# Side-chain replacements in a nanobody against an SCP2 domain-containing protein

The target, an SCP2 domain-containing protein: MTLRLPAEADDWAQAWRDRINDRDAFAEAAADFDATFCFEIQADDVYDGDPIRFLVTIGDGVCTDAHLVDGDADYEFALRGPYEAWVAMLQGDLDVSESVMNGTFDVTGNTMTLLRRQDAVAEMVGAAQGVDTEFEY

The starting nanobody, numbered sequentially: EVQLVESGGGLVQPGGSLRLSCAASGFTVSDYKHSWVRQAPGKGLEWIGRIRTDGSTGYNPSLQSLVTISRDNSKNTLYLQMNSLRAEDTATYYCARFQPNYILPDYWGQGTTVTVSS

Folding the sequences together gives this model.
């Protein structure tokens, strides 16, 4: 089922959660790892709307929740970047680490924890790439 | 033990060229993607380019005419060739190893310093 971003972002978040939980490698990498992440799609030259923020919660090898948030939220980690960069990353055309190193994506959160848990985060990103998505912009 | 050791830095005149090396040990260099990054004094990190497991390269568009990344699998070593050096290229240069969809490098070296004297 193809989902439109940003128009169907709530449904997209649920599909993302399902894809995360379909991955045995995520369950292994996220064992004993409890965290809440904020993934934020920011406005740019092609998307001039409000930021789209996904709050994704994982616990003990499972993604327990994923939903859109409008206001302030509590999270341990965040990945933020402009809409076009998100589109390219989700299509497999942009390397996340290169984009963090060049400042296109911004990462917040405890660096040592991220370094130790990058396998889990990588599975979350891979799962997002597996959502059948139509990008509106 | 996984290690990356950069070398080849030093003092160079404007307009000159320099080749930096990144010697890998504890793993096979062609099994991973690597990037070269630099940090000028008082500045943030600047991505220079990357080389993938298949040998394909990609570069920062502002630098791509000045730099070339290569890999010698028999020496387990990565290279950064830099040409037409300018004072603004004065920086510490690092090589970093990555895995797919990682947001941070899993290993990087201590860096090698290049100073371009004007």
């Amino acid at each position: 089922m193809t989902l439109r971003l940003p128009a169907e972002a709530d449904d997209w978040a649920q599909a993302w959660r399902d894809r995360i939980n379909d991955r045995d490698a995520f369950a292994e990498a996220a064992a004993d790892f409890d965290a809440t992440f904020c993934f934020e799609i920011q406005a740019d030259d092609v998307y001039d709307g409000d930021p789209i923020r996904f709050l994704v919660t994982i616990g003990d090898g499972v993604c327990t929740d994923a939903h859109l948030v409008d206001g302030d939220a509590d999270y341990e980690f965040a990945l933020r970047g402009p809409y076009e960069a998100w589109v390219a990353m989700l299509q497999g055309d942009l390397d996340v680490s290169e984009s963090v190193m060049n400042g296109t994506f911004d990462v917040t959160g405890n660096t040592m924890t991220l370094l130790r848990r990058q396998d889990a985060v990588a599975e979350m990103v891979g799962a997002a790439q597996g959502v059948d998505t139509e990008f509106e912009y | 033990e996984v290690q990356l050791v950069e070398s080849g830095g030093g003092l160079v005149q404007p307009g000159g060229s320099l080749r930096l090396s990144c010697a890998a040990s504890g793993f096979t260099v062609s099994d991973y993607k690597h990037s070269w990054v630099r940090q000028a004094p008082g500045k943030g990190l600047e991505w220079i380019g990357r080389i993938r497991t298949d040998g394909s390269t990609g570069y920062n568009p502002s630098l791509q005419s000045l730099v070339t990344i290569s890999r010698d699998n028999s020496k387990n070593t990565l290279y950064l060739q830099m040409n037409s050096l300018r004072a603004e290229d004065t920086a510490t240069y690092y090589c970093a190893r990555f895995q797919p969809n990682y947001i941070l490098p899993d290993y990087w070296g201590q860096g090698t310093t290049v100073t371009v004297s004007s």

All structures and outcomes described here are computed predictions of the interface, not measurements.

## Round 1: tyrosine in place of Ile103

Relative to the starting design, the first incumbent, this replacement greatly weakens the predicted association. Ile103, in the binder's CDR3 loop, lies against target Val107 and Val121, while its backbone hydrogen-bonds to target Gln118. The tyrosine variant cannot be placed reliably, perhaps because a hydroxyl suits these nonpolar surroundings poorly.

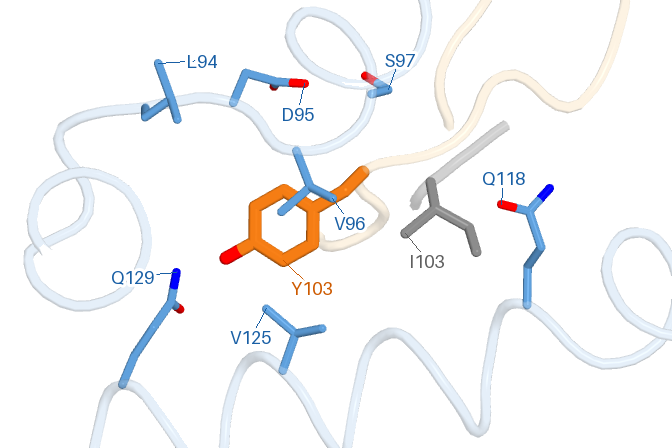
Tyrosine (orange) in place of Ile103 (gray), overlaid on the earlier pose, with target residues including Val96, Gln118 and Val125 in blue. Each close-up shows one of several predicted models, with close polar atoms joined by dashes; the text counts only contacts that most of the models share.

## Round 2: serine in place of Ile103

With serine, the computed interface is far worse than the incumbent's. No dependable binding arrangement emerges; a small polar side chain probably cannot reproduce isoleucine's packing against the target's valines.

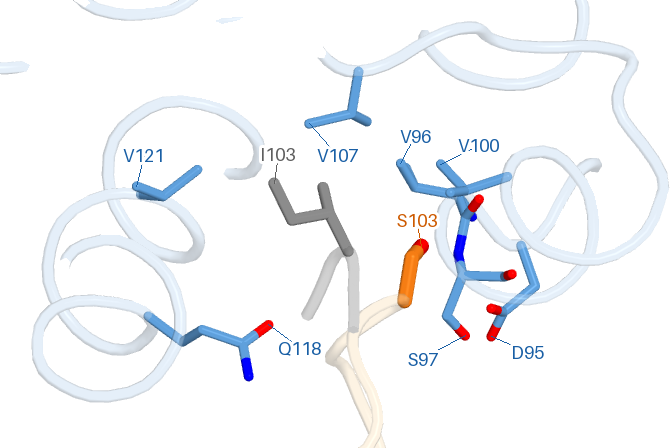
Serine in place of Ile103, overlaid on the earlier pose near target Val107 and Val121.

## Round 3: tyrosine, phenylalanine, alanine and glycine in place of Arg50, Leu104, Pro105 and Asp106

Predicted binding stays about level with these replacements, and the incumbent stands. In CDR2, Tyr50 trades arginine's salt bridge to target Glu98 for a hydrogen bond, and framework Trp47 loses its contact with that glutamate. In CDR3, Phe104 extends leucine's packing on target Leu115 to Thr111, Leu114 and Gln118. Gains and losses may cancel.

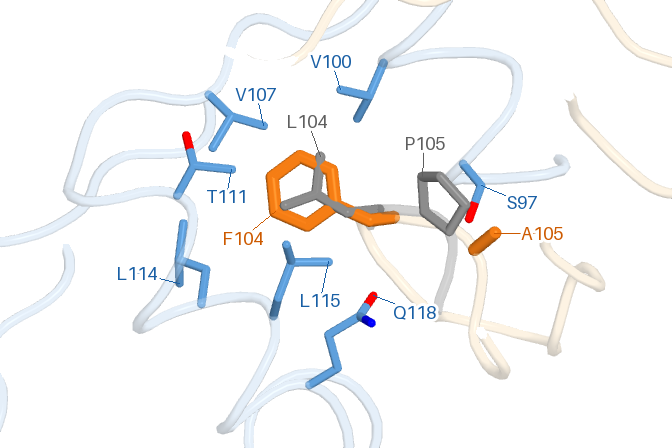
Phenylalanine and alanine in place of Leu104 and Pro105, with target Thr111, Leu114, Leu115 and Gln118.

## Round 4: methionine in place of Asn101

With this CDR3 methionine, the nanobody is expected to bind less well. Methionine keeps asparagine's contacts with target Ala122 and Val125 but gives up the hydrogen bond to target Gln129. Binder Tyr102 also loses its backbone bond to target Ser97 and its packing against Ala122, so the cost may be shared along the loop.

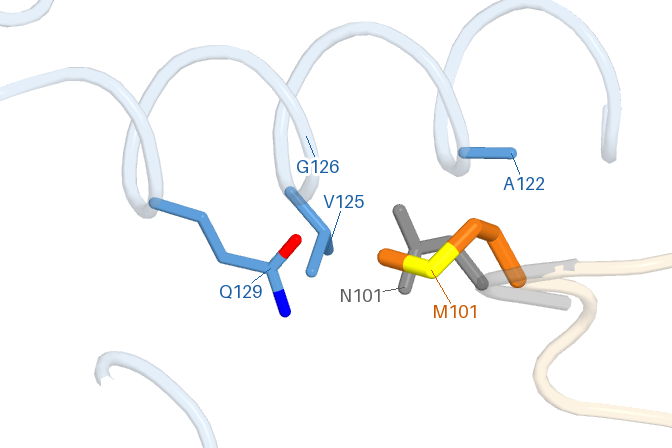
Methionine in place of Asn101, with target Ala122, Val125 and Gln129.

## Round 5: tryptophan in place of Ile103

With tryptophan installed, modelled binding is enhanced, and this design becomes the incumbent. The new residue retains isoleucine's contacts and adds target Phe37, Phe39, Leu79, Val96 and Leu114. Its broad indole ring apparently fills a hydrophobic pocket between the target's helices and strands that isoleucine only partly occupies.

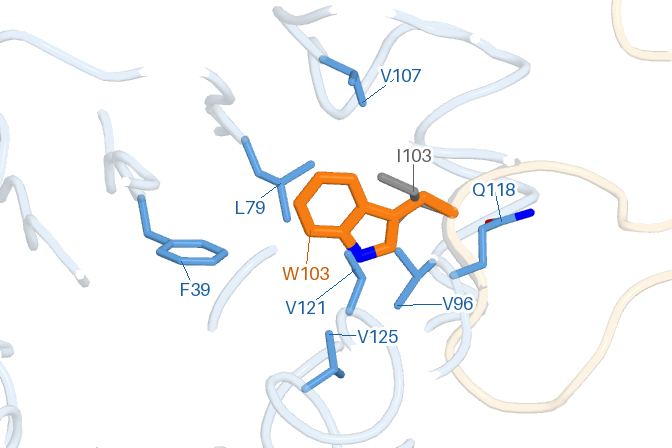
Tryptophan in place of Ile103, with target Phe39, Leu79, Val96, Val107 and Val121.

## Round 6: phenylalanine in place of Trp103

Introduced into the incumbent, phenylalanine sharply loosens predicted binding. Tryptophan's extensive packing gives way to a complex too uncertain to interpret. Since the smaller isoleucine does support a defined interface, the pocket seems to select for shape beyond simple size or aromaticity.

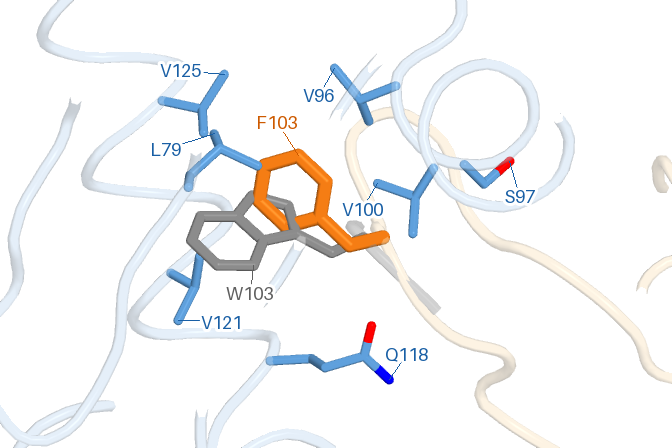
Phenylalanine in place of Trp103, with target Leu79, Val96 and Val121.

## Round 7: phenylalanine in place of Pro105

Compared with the incumbent, this replacement greatly weakens the modelled association. Pro105 only grazes target Leu115 and Gln118, yet the variant has no reliable placement. Proline's ring restricts the backbone, so its contribution may lie in shaping CDR3.

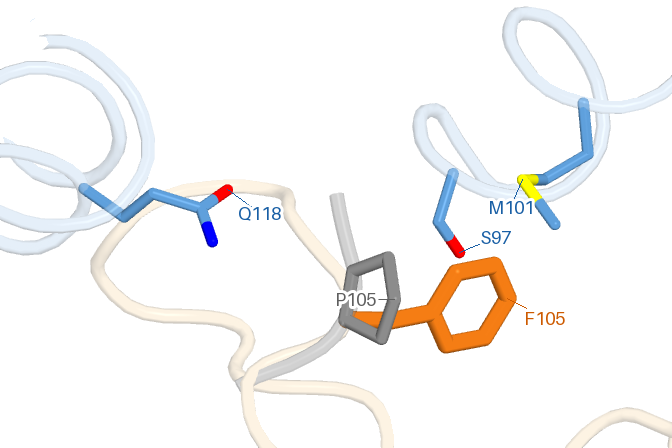
Phenylalanine in place of Pro105, overlaid on the earlier pose near target Ser97, Met101 and Gln118.

## Round 8: lysines in place of Arg52 and Thr53, arginine in place of Tyr102, isoleucine in place of Trp103

The predicted interface for this combination is far poorer than the incumbent's, and its geometry is uncertain. The original CDR2 residues, Arg52 and Thr53, hardly engage the target, whereas Tyr102 hydrogen-bonds to target Asp119 and Trp103 fills the pocket. The CDR3 replacements are the likelier causes, though this round cannot separate them.

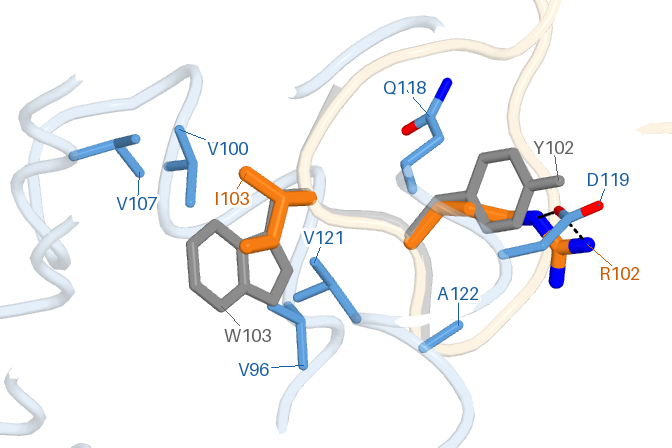
Arginine and isoleucine in place of Tyr102 and Trp103, with target Val107, Asp119 and Val121.

## Round 9: histidine, glutamate, methionine and glycine in place of Lys33, Gln99, Leu104 and Asp106

Computed binding goes up, and all four replacements pass into the incumbent. In CDR1, His33 gives up lysine's salt bridge to target Asp95. Flexible Met104 spreads beyond leucine's packing partner, target Leu115, onto Thr111, Leu114 and Gln118, and the backbones of binder Met104 and Tyr102 gain hydrogen bonds to target Ser97. Glu99 and Gly106 merely brush the target. Broader packing may outweigh the lost charge pair, but no replacement can be credited alone.

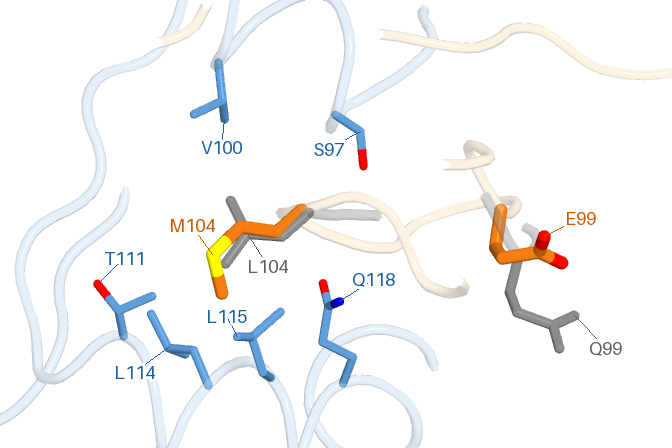
Methionine and glutamate in place of Leu104 and Gln99, with target Ser97, Thr111, Leu114 and Leu115.

## Round 10: serine in place of Met104

Carrying serine here, the nanobody is predicted to bind worse. Serine adds a side-chain hydrogen bond to target Gln118 but forfeits methionine's packing, including that on target Leu114 and Leu115. The polar contact seems insufficient compensation for uncovering this nonpolar surface.

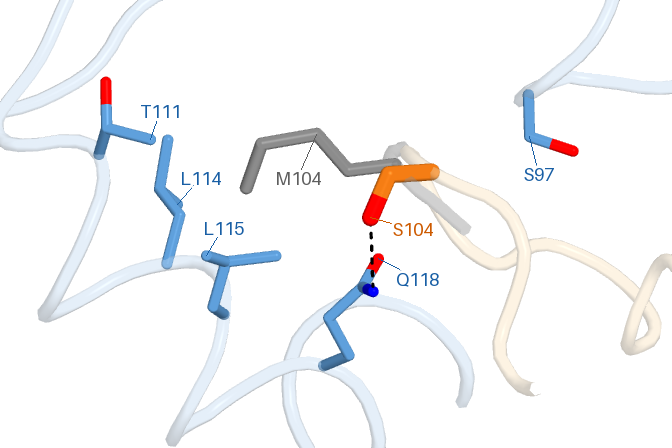
Serine in place of Met104, with target Leu114, Leu115 and Gln118.

## Round 11: alanine in place of Pro105

With alanine introduced alone, expected binding is much reduced. The incumbent's Pro105 makes a backbone hydrogen bond to target Gln118, whereas alanine only skims that residue and target Leu115. The loop may also become less rigid. The same alanine belongs to the roughly neutral combination of round 3, so its cost may be offset or altered by accompanying replacements.

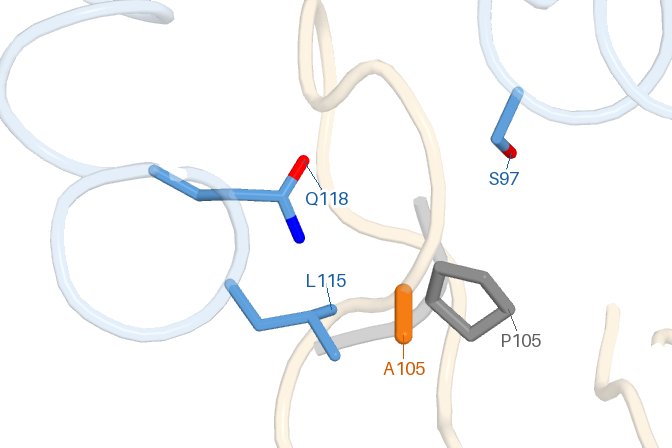
Alanine in place of Pro105, with target Ser97, Leu115 and Gln118.

## Round 12: arginine in place of Tyr102

Built into the incumbent, arginine severely loosens modelled binding. Tyrosine rests along target Gln118, Asp119 and Ala122 and hydrogen-bonds to the aspartate. Arginine forms a salt bridge with that aspartate but, of those residues, packs only against Gln118. Complementary charge appears to be worth less here than a flat ring laid against the helix.

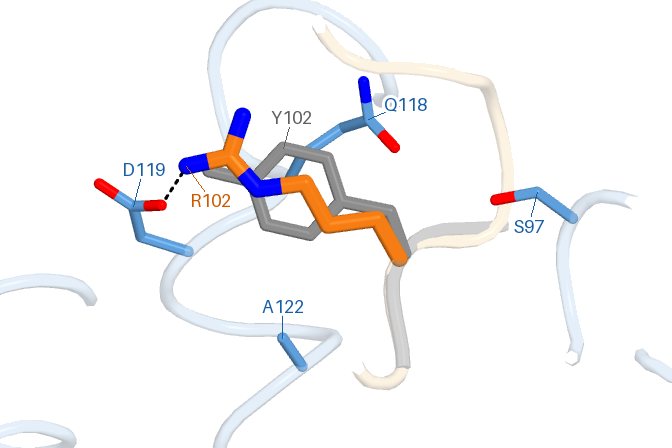
Arginine in place of Tyr102, with target Gln118, Asp119 and Ala122.

## Round 13: lysine, methionine, glutamine and leucine in place of His33, Gly58, Asn101 and Pro105

Together these replacements greatly weaken the predicted association relative to the incumbent. No trustworthy complex remains to inspect. Asn101 and Pro105, which bond to target Gln129 and Gln118 respectively, have each been sensitive to replacement, making them plausible but unproven sources of the loss.

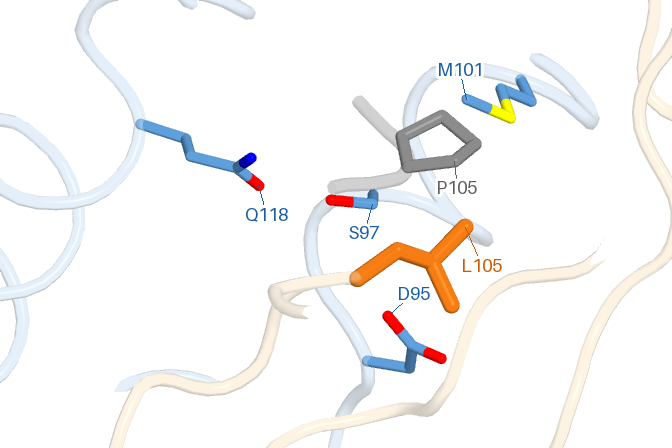
Leucine in place of Pro105, with target Ser97, Met101 and Gln118.

## Round 14: proline in place of Gly58

With this CDR2 proline, the computed interface falls far below the incumbent's. Glycine has no persistent target contact, and proline scarcely reaches target Glu98. Elsewhere, binder Arg50 gains a salt bridge to target Asp95, but binder Phe98 parts from target Glu98, and binder Tyr102 and Met104 each lose a backbone bond to target Ser97. Constraining the backbone here may shift how the nanobody sits.

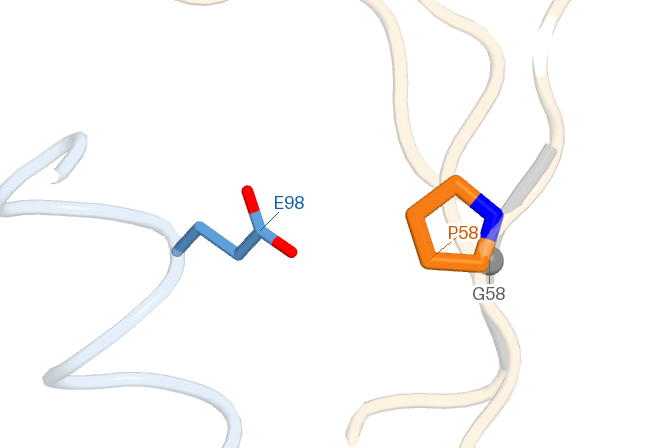
Proline in place of Gly58 near target Glu98, with the old binder overlaid on the new pose.

## Round 15: aspartate in place of Asn101

Predicted binding drops steeply with aspartate, and no convincing arrangement is found. Aspartate nearly matches asparagine in shape, but it is charged and its side chain cannot donate a hydrogen bond. That could compromise the link to target Gln129 and penalize burial against target Ala122 and Val125.

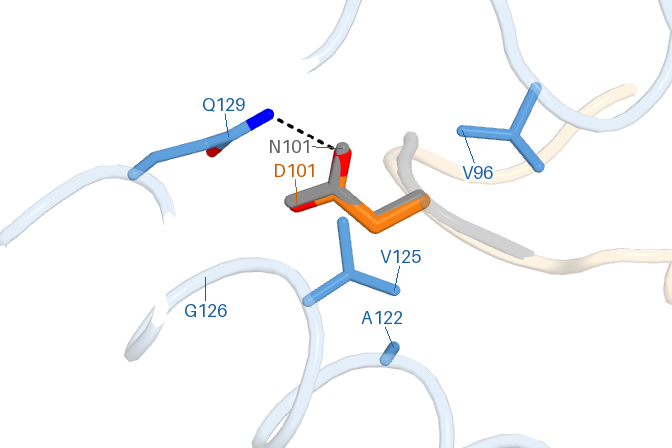
Aspartate in place of Asn101, with target Ala122, Val125 and Gln129.

## Round 16: leucine in place of Phe98

With this CDR3 leucine, the nanobody is expected to bind better and becomes the incumbent. Phenylalanine contacts target Ser97 and Glu98; leucine contacts target Asp95, Glu98 and Met101. The smaller, branched side chain may fit this surface more closely, although binder Tyr102 and Met104 each lose a backbone bond to target Ser97, so the contacts explain the gain only partly.

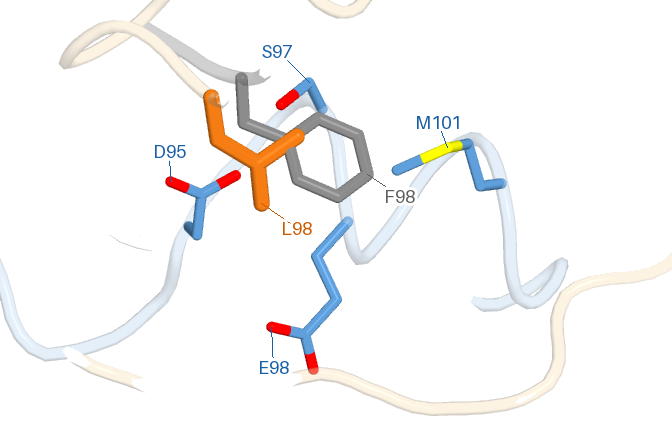
Leucine in place of Phe98, with target Asp95, Ser97, Glu98 and Met101.

## The resulting design

The best design, from round 16, carries His33, Leu98, Glu99, Trp103, Met104 and Gly106. It is predicted to bind far better than the starting nanobody, with a confidently modelled interface.

Its sequence: EVQLVESGGGLVQPGGSLRLSCAASGFTVSDYHHSWVRQAPGKGLEWIGRIRTDGSTGYNPSLQSLVTISRDNSKNTLYLQMNSLRAEDTATYYCARLEPNYWMPGYWGQGTTVTVSS

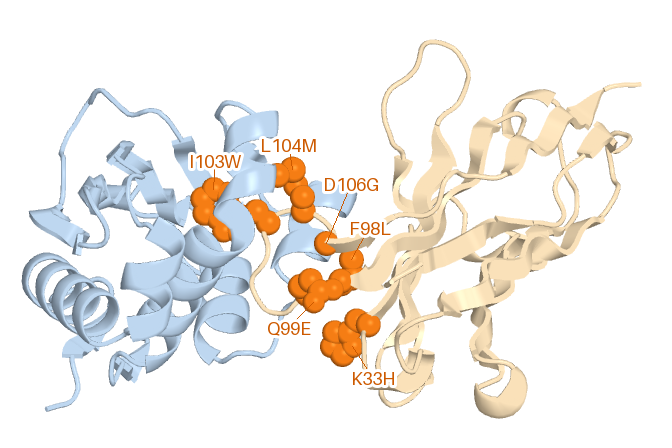
The final complex, with the target pale blue, the binder pale orange and side chains that differ from the start as orange spheres.

## What the target wants from a binder

The predictions favor an interface carried by CDR3, with tryptophan at binder position 103 filling the hydrophobic pocket. Around it, they favor asparagine's neutral amide at 101 for target Gln129, tyrosine at 102 for target Asp119 and Ala122, a long nonpolar side chain at 104 for target Leu114 and Leu115, and proline at 105. Leucine is preferred to phenylalanine at binder position 98, where it joins binder Trp47 and Arg50 around target Glu98.

The predictions disfavor serine, tyrosine or phenylalanine at binder position 103, methionine or aspartate at 101, serine at 104, replacing Pro105 on its own, and proline at 58. They also caution against trading packing for a polar contact, as arginine does at 102.